# Varying a minibinder against a bacterial alcohol dehydrogenase-like domain

The target was a bacterial Fe-containing alcohol dehydrogenase-like C-terminal domain-containing protein.

Target sequence: MHSMAHQLGSEYDLPHGATNAILLPYVMEFNMEACPEKFANIAKAMGVDTSAAKSIEEAAKMAVDAVRKLSKQVGIPSLKETAFNPADVEKLAEQAMRDVCTGGNPREVTKEDIMNLYMKAYEG

Starting minibinder: SKWSKKTAAYILIISAIAALILNDDDDDEKEEEVLELIEELVEAAKDDDSSEEEIEEKATKIVEKLS

A model of the two together, with the target as the first chain:
């Protein structure tokens, strides 16, 4: 999924770190079911009390929610607040797919999945 | 400005989490070390008195562990 941030940097000259920060909550939500224990450990590292979780999947969701909360607290913008143009989403997704197939993402990823992730990040 | 320091810290935390998720290494000791560093980085980001150098030092350790 780092390829999605790279395409934004190449197309719109956006800082890589900022685009990673915008995309991560949506990327995590996409991947959380593939590696829920790792996500639960991330939640614990962020200071979330996962002992209330009734399943490993619930604990993994806590990691996603914690990242979203931190993003809002520090004022990370949505993708619509950048130079990103939703008319380009299919082009960006096609370019990202070439990189993702070699990138080792926990889940299988389609072009449509990448388009949806860009659009979710755009809508905020 | 508190915004730019907190934003920088968040970006480093995000980079560390992304690196951990994409790491398919089965080394449990390495994962535990990275998680501990993430915890320290999160605590530093919450502390308004934390220096940018302290945050960068912690992030550098994460990169070294994952490289």
């Amino acid at each position: 999924m780092h390829s999605m941030a790279h395409q934004l940097g190449s197309e719109y000259d956006l800082p890589h770190g900022a685009t990673n920060a915008i995309l991560l909550p949506y990327v995590m939500e996409f991947n959380m079911e593939a590696c829920p224990e790792k996500f639960a450990n991330i939640a614990k590292a962020m200071g979330v009390d996962t002992s209330a979780a009734k399943s490993i999947e619930e604990a993994a969701k806590m990691a996603v929610d914690a990242v979203r909360k931190l993003s809002k607290q520090v004022g990370i913008p949505s993708l619509k607040e950048t130079a990103f143009n939703p008319a380009d989403v299919e082009k960006l997704a096609e370019q990202a797919m070439r990189d993702v197939c070699t990138g080792g993402n926990p889940r299988e990823v389609t072009k449509e999945d990448i388009m949806n992730l860009y659009m979710k990040a755009y809508e905020g | 400005s508190k915004w730019s320091k907190k934003t920088a810290a968040y970006i480093l935390i995000i980079s560390a989490i992304a690196a951990l998720i994409l790491n398919d290494d089965d080394d449990d000791e390495k994962e535990e070390e990275v998680l501990e560093l993430i915890e320290e980085l999160v605590e530093a980001a919450k502390d308004d008195d934390s220096s940018e150098e302290e945050i960068e030092e912690k992030a550098t350790k994460i990169v070294e562990k994952l490289s």

All structures, and every judgment that binding rose, fell or held, were computed rather than measured.

## The first helix and its neighbours

Changing the binder's Tyr10 to Phe and Leu20 to Gln seemed to hurt predicted binding. In the starting template, Tyr10 lay against the target's Leu70 and Val74, while Leu20 touched target Ile42 and made a backbone hydrogen bond to target Lys38. The variant could not be placed reliably, so the cost of losing a hydroxyl or making position 20 polar remained unclear.

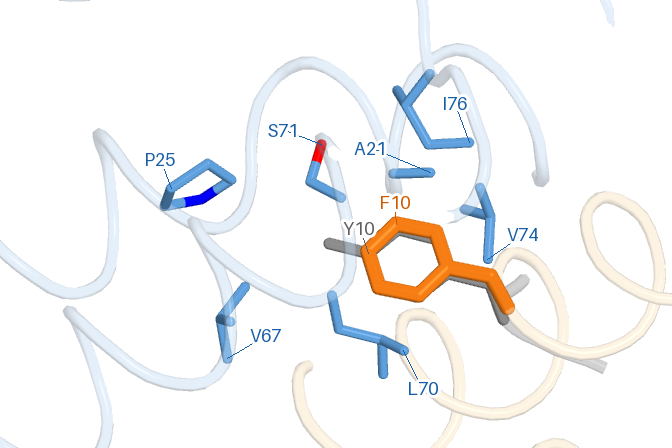
Tyr10 to Phe near target Leu70 and Val74, with the old side chain gray, the new one orange and target residues blue. Throughout, dashed lines are the polar contacts of just the one model drawn; the text goes by what most predictions agree on, which may be fewer bonds.

With Ile13 to Phe and Glu39 to Asp, the predicted standing fell below the template's. Ile13 had grazed target Leu70, and Glu39 had rested on target Ala45. Again no dependable pose emerged to show how the bulkier ring or the shorter acid fitted.

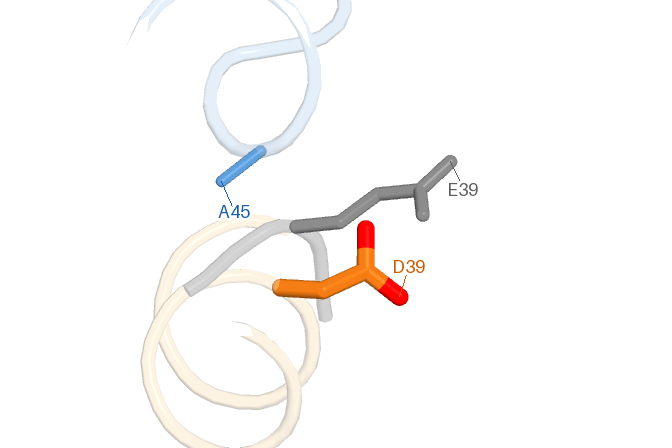
Glu39 to Asp beside target Ala45.

The binder with Leu22 to Met and Asp26 to Val was predicted to outbind the template by a wide margin. Leu22 had only brushed the target's His2 and Gly104 to Pro106. In a shifted pose, Met22 settled against target Asn20, Leu23 and Val27, while binder Ile11, Ile14 and Ile17 gained target Val74, Ser71 and Val67, respectively, at the expense of some earlier contacts.

Position 26 had no steady contact before or after. Methionine's flexible, unbranched chain was thus the likelier cause, although it was not tested alone. This variant became the template.

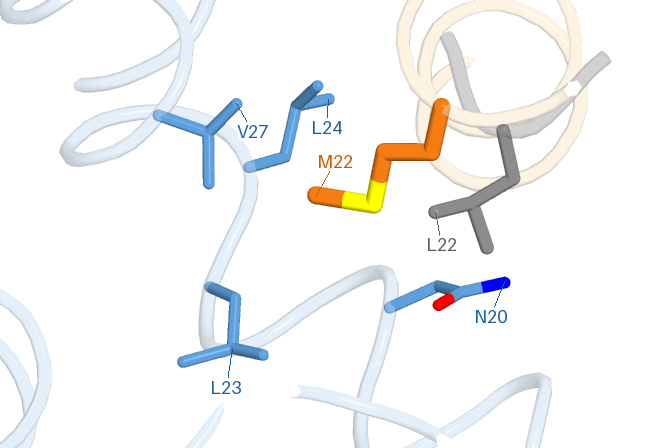
Leu22 to Met near target Asn20, Leu23 and Val27, with the old binder laid onto the new pose.

As a result of Met22 to Tyr and Glu39 to Val, predicted affinity was lost. Val39 still met target Ala45. Tyr22 gave up target Leu23 but reached Met1, His2 and Leu24, and hydrogen-bonded to the backbone of Asn20 and Leu24. Meanwhile binder Ile14 lost target Ser71 and Ile76, suggesting that the ring made its new contacts at a cost to packing further along the helix.

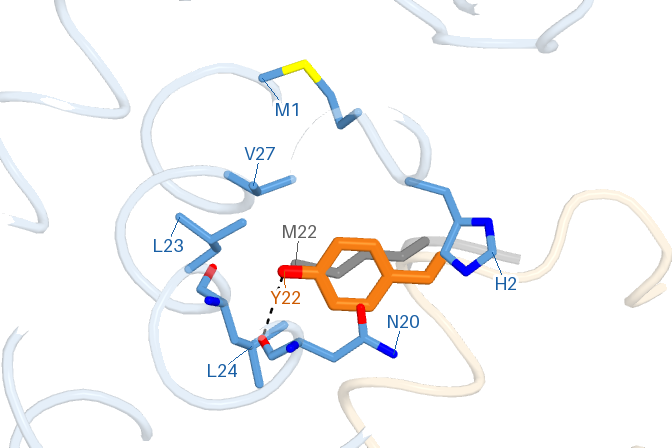
Met22 to Tyr among target Met1, His2, Asn20, Leu24 and Val27.

Ile14 to Ala with Ile38 to Thr made modelled binding deteriorate sharply. Ile14 had nestled among the target's Ala21, Leu70, Ser71 and Ile76, whereas alanine reached only Ala21. Thr38 hardly touched target Ala45, on which isoleucine had packed, and the pose moved. Both replacements removed nonpolar bulk, probably leaving the interface underfilled.

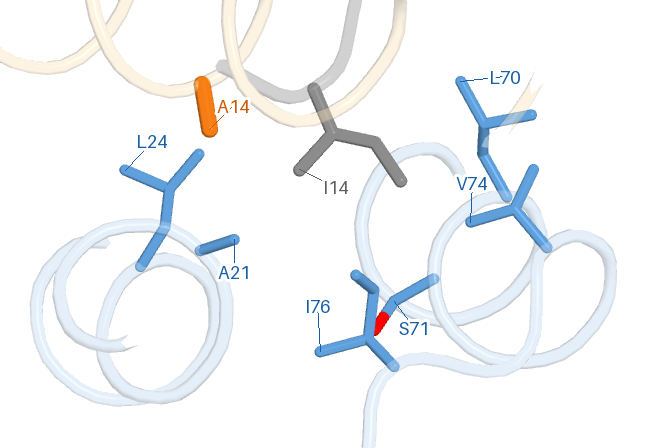
Ile14 to Ala amid target Ala21, Leu70, Ser71 and Ile76.

With Met22 to Gln and Ile38 to Gln present, the binder's hold was expected to loosen greatly. No trustworthy pose was found. Glutamine is about as long as methionine, but polar amides would plausibly be poor partners for the target's Leu23, Val27 and Ala45.

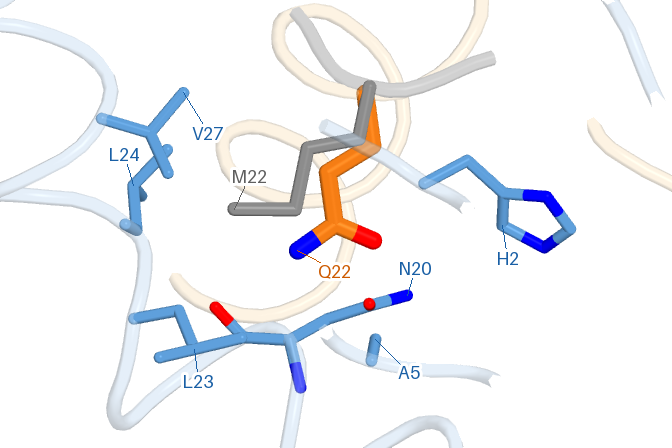
Met22 to Gln near target Asn20, Leu23 and Val27, with the variant laid onto the earlier pose.

The Ala18 to Pro and Asp24 to Leu changes seemed to hurt predicted binding badly. Pro18 kept target Leu24 but traded Asn20 for Met1, and binder Leu24 lost the aspartate's faint touch on target Gly103 and Gly104. The pose shifted, and Ile14 left target Ser71 and Ile76. Proline lacks the amide hydrogen needed within a helix and may have distorted this one.

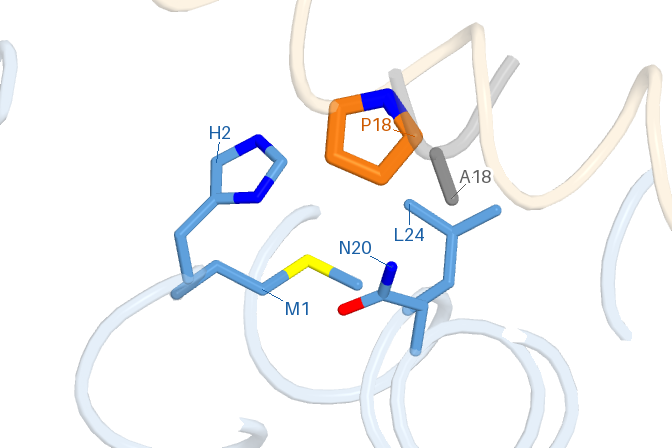
Ala18 to Pro near target Met1, Asn20 and Leu24.

## Around target Val74 and across the interface

With Thr7 to Gln and Ile11 to Arg, the predicted standing rose above the template's. Both original residues had leaned on target Val74. Gln7 only skimmed Gln73 and Val74, but Arg11 kept the packing and added a hydrogen bond to the Val74 backbone. Arginine's long nonpolar stem and hydrogen-donating tip suit such a site, which may explain the pair's gain. Both replacements entered the template.

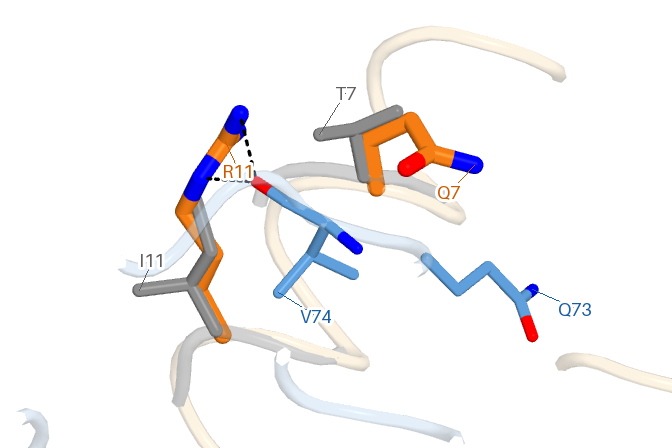
Ile11 to Arg and Thr7 to Gln beside target Gln73 and Val74.

The binder with Asp27 to Thr and Glu39 to Lys was predicted to roughly match the template, which was kept. Position 27 made no lasting contact either way, and Lys39 rested on target Ala45 as glutamate had. That contact apparently depended on the side chain's carbon stem more than on its charge.

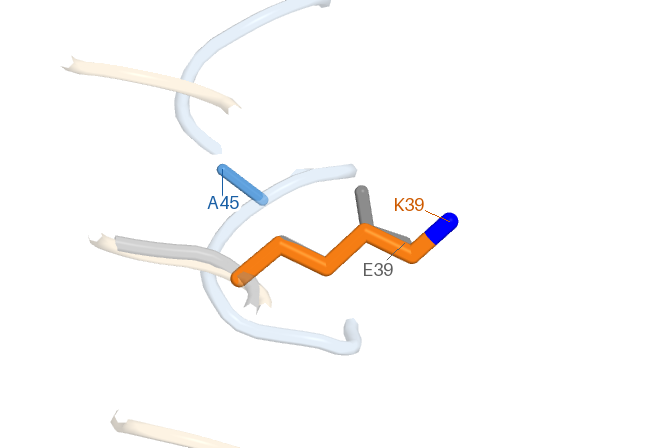
Glu39 to Lys beside target Ala45.

As a result of Arg11 to Ile and Met22 to Leu, much predicted affinity was lost. In a shifted pose, Ile11 met target Gly17 instead of Val74, and Leu22 met target Asn105 instead of Asn20, Leu23 and Val27. Binder Ile14 also lost target Leu70 and Ser71. Because an earlier template had combined Ile11 with Met22, the size of the drop pointed mainly to position 22.

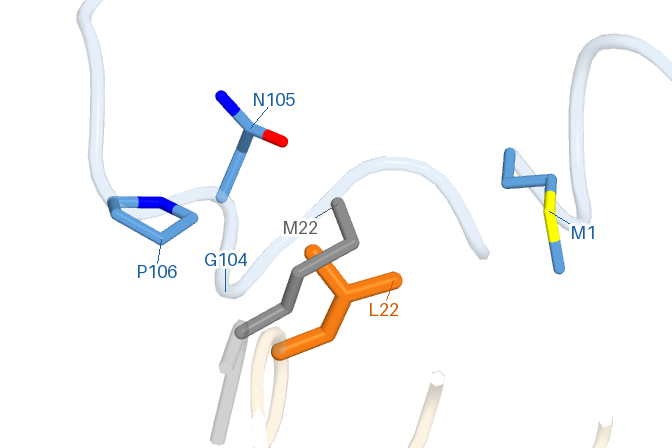
Met22 to Leu near target Gly104, Asn105 and Pro106, with the old binder laid onto the new pose.

Tyr10 to Arg with Asp28 to Pro made modelled binding deteriorate steeply. Arg10 retained target Leu70 and Val74 and added Gln73, while position 28 stayed clear of the target. A salt bridge between binder Glu31 and target Lys38 disappeared. Arginine may have covered the nonpolar patch less well than a ring, or proline may have disturbed the second helix.

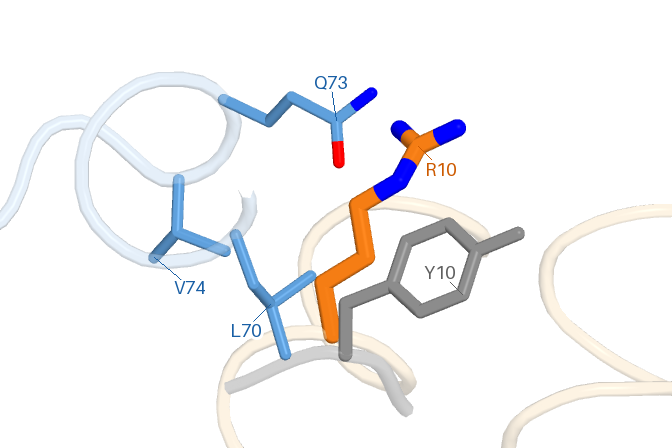
Tyr10 to Arg against target Leu70, Gln73 and Val74.

## The pocket at target Ala21, Ser71 and Ile76

With Ile14 to Leu and Glu39 to Lys present, the hold was expected to loosen considerably. Leu14 kept target Leu70 and Ile76 but exchanged Ala21 and Ser71 for Val74. Lys39 scarcely reached target Ala45, and the Glu31 salt bridge was lost. Lys39 had been tolerated before, so suspicion fell on the leucine.

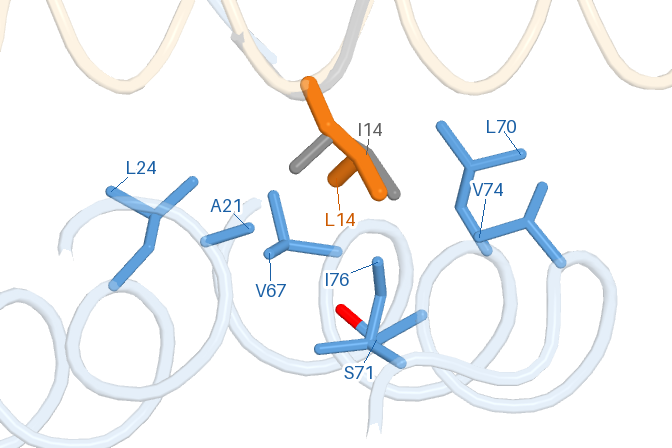
Ile14 to Leu among target Ala21, Leu70, Ser71, Val74 and Ile76.

Pairing Ile14 to Leu with Asp49 to Gly also seemed very harmful to predicted binding. Loop position 49 had no stable target contact with either residue. Leu14 made the same exchange of partners, and the salt bridge again vanished.

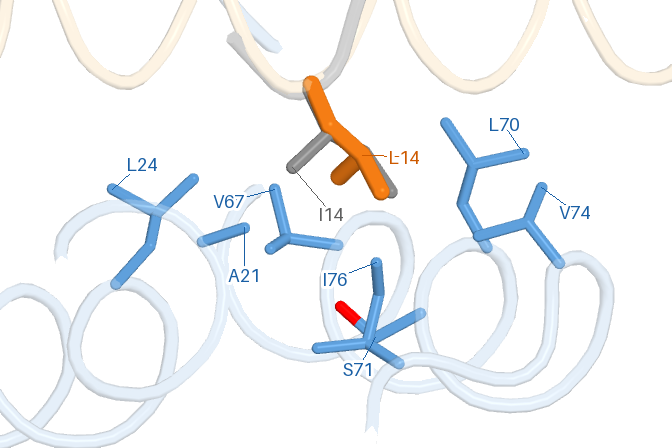
Ile14 to Leu near target Ala21, Ser71 and Val74.

For Ala8 to Leu with Ile14 to Leu, the predicted standing was far below the template's. Position 8 stayed off the target, while Leu14 once more missed target Ala21 and Ser71. The same result with different companion replacements strongly implicated Leu14. Leucine has isoleucine's size but branches farther from the backbone, so this pocket appeared to select for shape.

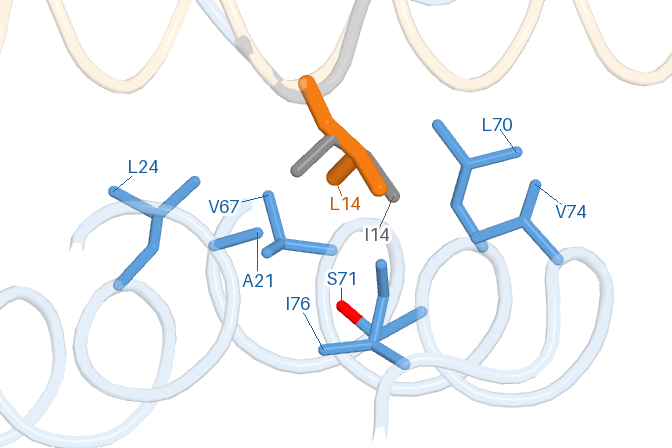
Ile14 to Leu beside target Leu70, Val74 and Ile76.

## The target helix from Lys38 to Met46

The binder with Glu31 to Gln and Val42 to Ala was predicted to underperform the template heavily. Gln31 still lay against target Lys38 but had no charge for a salt bridge. Ala42 still touched target Met46, with less surface than valine. Either loss could have mattered.

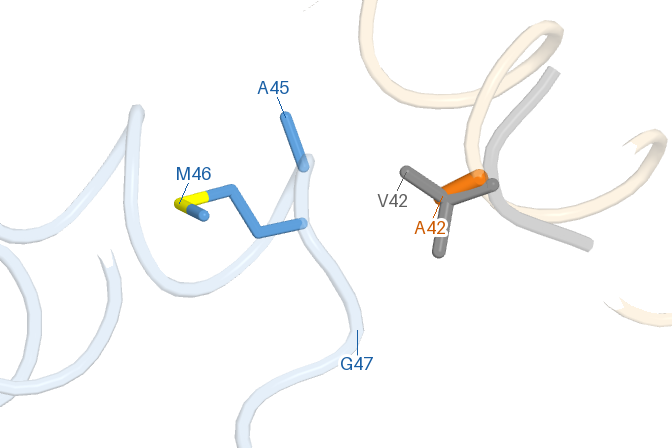
Val42 to Ala near target Ala45, Met46 and Gly47.

As a result of Leu20 to Phe and Asp24 to Glu, predicted affinity dropped substantially. Phe20 packed on target Lys38 and Ile42 but lacked leucine's backbone hydrogen bond to Lys38. Glu24 pressed on target Gly104, which aspartate had only grazed. The Glu31 salt bridge also went, so added packing appeared not to repay the lost polar bonds.

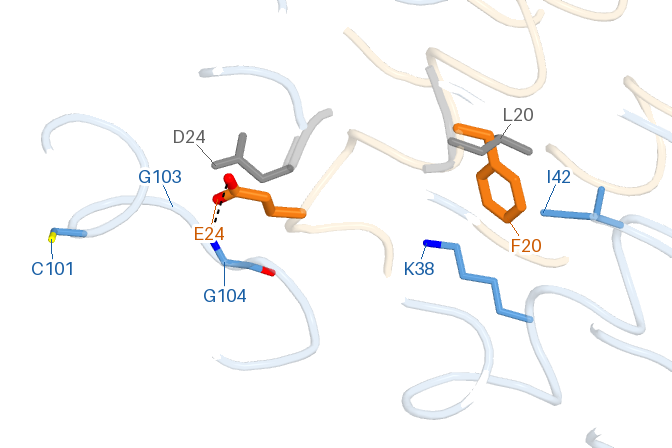
Asp24 to Glu and Leu20 to Phe near target Lys38, Ile42 and Gly104.

Leu20 to Met with Ile38 to Leu made modelled binding deteriorate versus the template. Leu38 preserved the contact with target Ala45, and Met20 lay on target Ile42. Yet the hydrogen bond and the salt bridge to target Lys38 both disappeared, suggesting that side-chain shape at position 20 helped to position the nearby backbone.

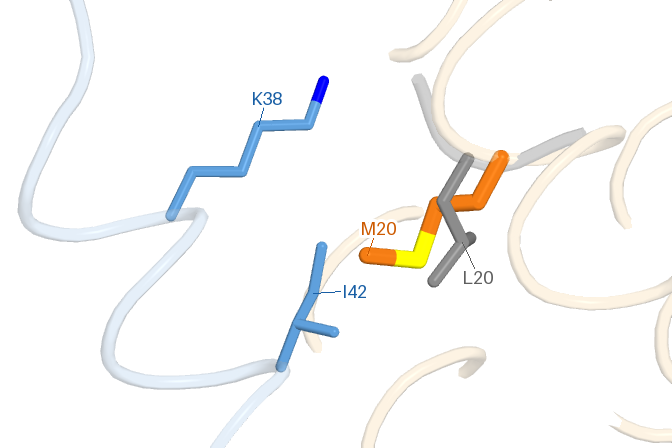
Leu20 to Met beside target Lys38 and Ile42.

With Leu20 to Ala and Val42 to Phe present, the hold was expected to loosen markedly. Ala20 had no persistent contact, forfeiting the hydrogen bond to target Lys38. Phe42 found only valine's old partner, target Met46, while binder Ile17 lost target Val67 and Ile21 lost target Leu24. The ring may have propped the surfaces apart.

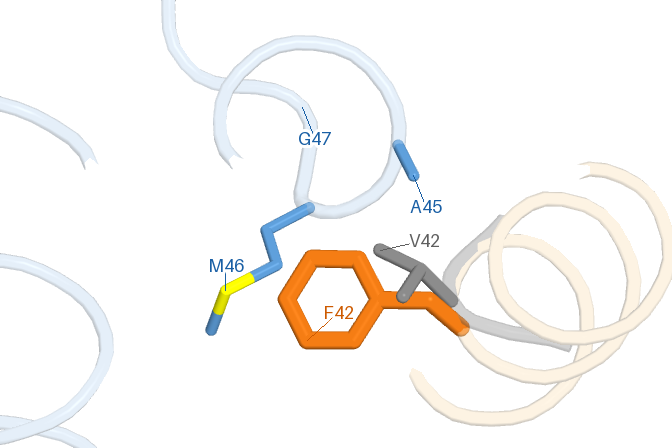
Val42 to Phe near target Ala45, Met46 and Gly47.

The Leu20 to Phe and Glu31 to Trp changes seemed to hurt predicted binding. Trp31 covered target Lys38 and Ile42 but could not form the salt bridge. Phe20 made only glancing contact with Ile42 and no hydrogen bond to Lys38. Binder Ile17 also lost target Ile42 and Val67, possibly through crowding by the new rings.

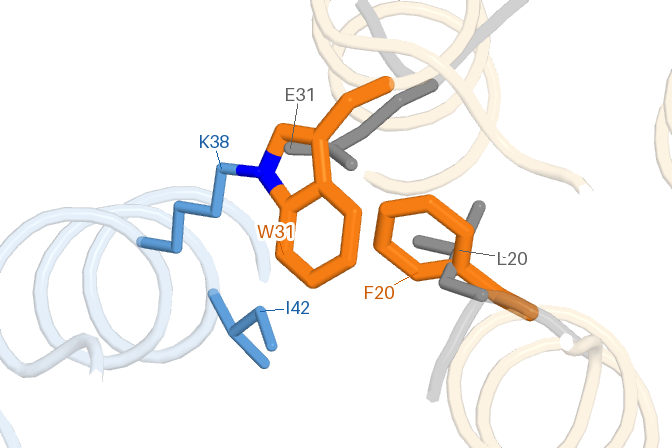
Glu31 to Trp and Leu20 to Phe beside target Lys38 and Ile42.

## The interface as a whole

The best design carried Thr7 to Gln, Ile11 to Arg, Leu22 to Met and Asp26 to Val. It had a confidently modelled interface and was predicted to bind far better than the start.

Final minibinder: SKWSKKQAAYRLIISAIAALIMNDDVDDEKEEEVLELIEELVEAAKDDDSSEEEIEEKATKIVEKLS

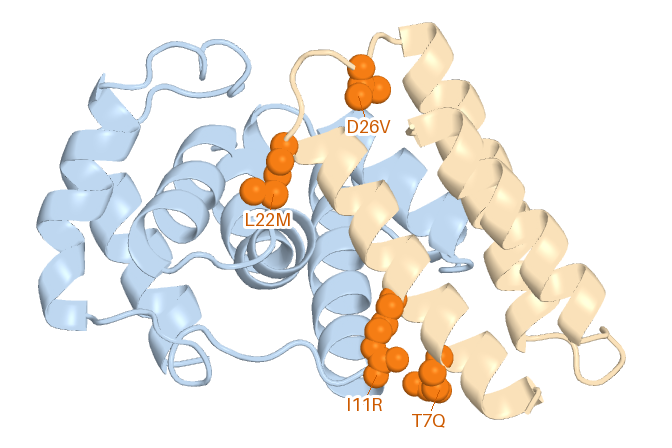
The final complex, with the target pale blue, the binder pale orange and the side chains that differ from the start as orange spheres.

The predictions favored a nonpolar face on the binder's first helix. Ile14 fitted among target Ala21, Leu70, Ser71 and Ile76, and flexible Met22 reached target Asn20, Leu23 and Val27. Tyr10, Ile17, Ala18 and Ile21 completed that face. On the second helix, Leu35, Ile38 and Val42 supplied aliphatic packing along target Asn41 to Met46, while position 39 accepted either charge.

The favored polar links were Arg11 to the backbone of target Val74, and both the Leu20 backbone and acidic Glu31 to target Lys38. Because replacements came in pairs, individual effects remained inferences. Even so, the predictions argued against alanine or leucine at position 14, leucine, tyrosine or glutamine at 22, proline within the helices, polar residues at 38, and replacing Leu20, Glu31 or Val42.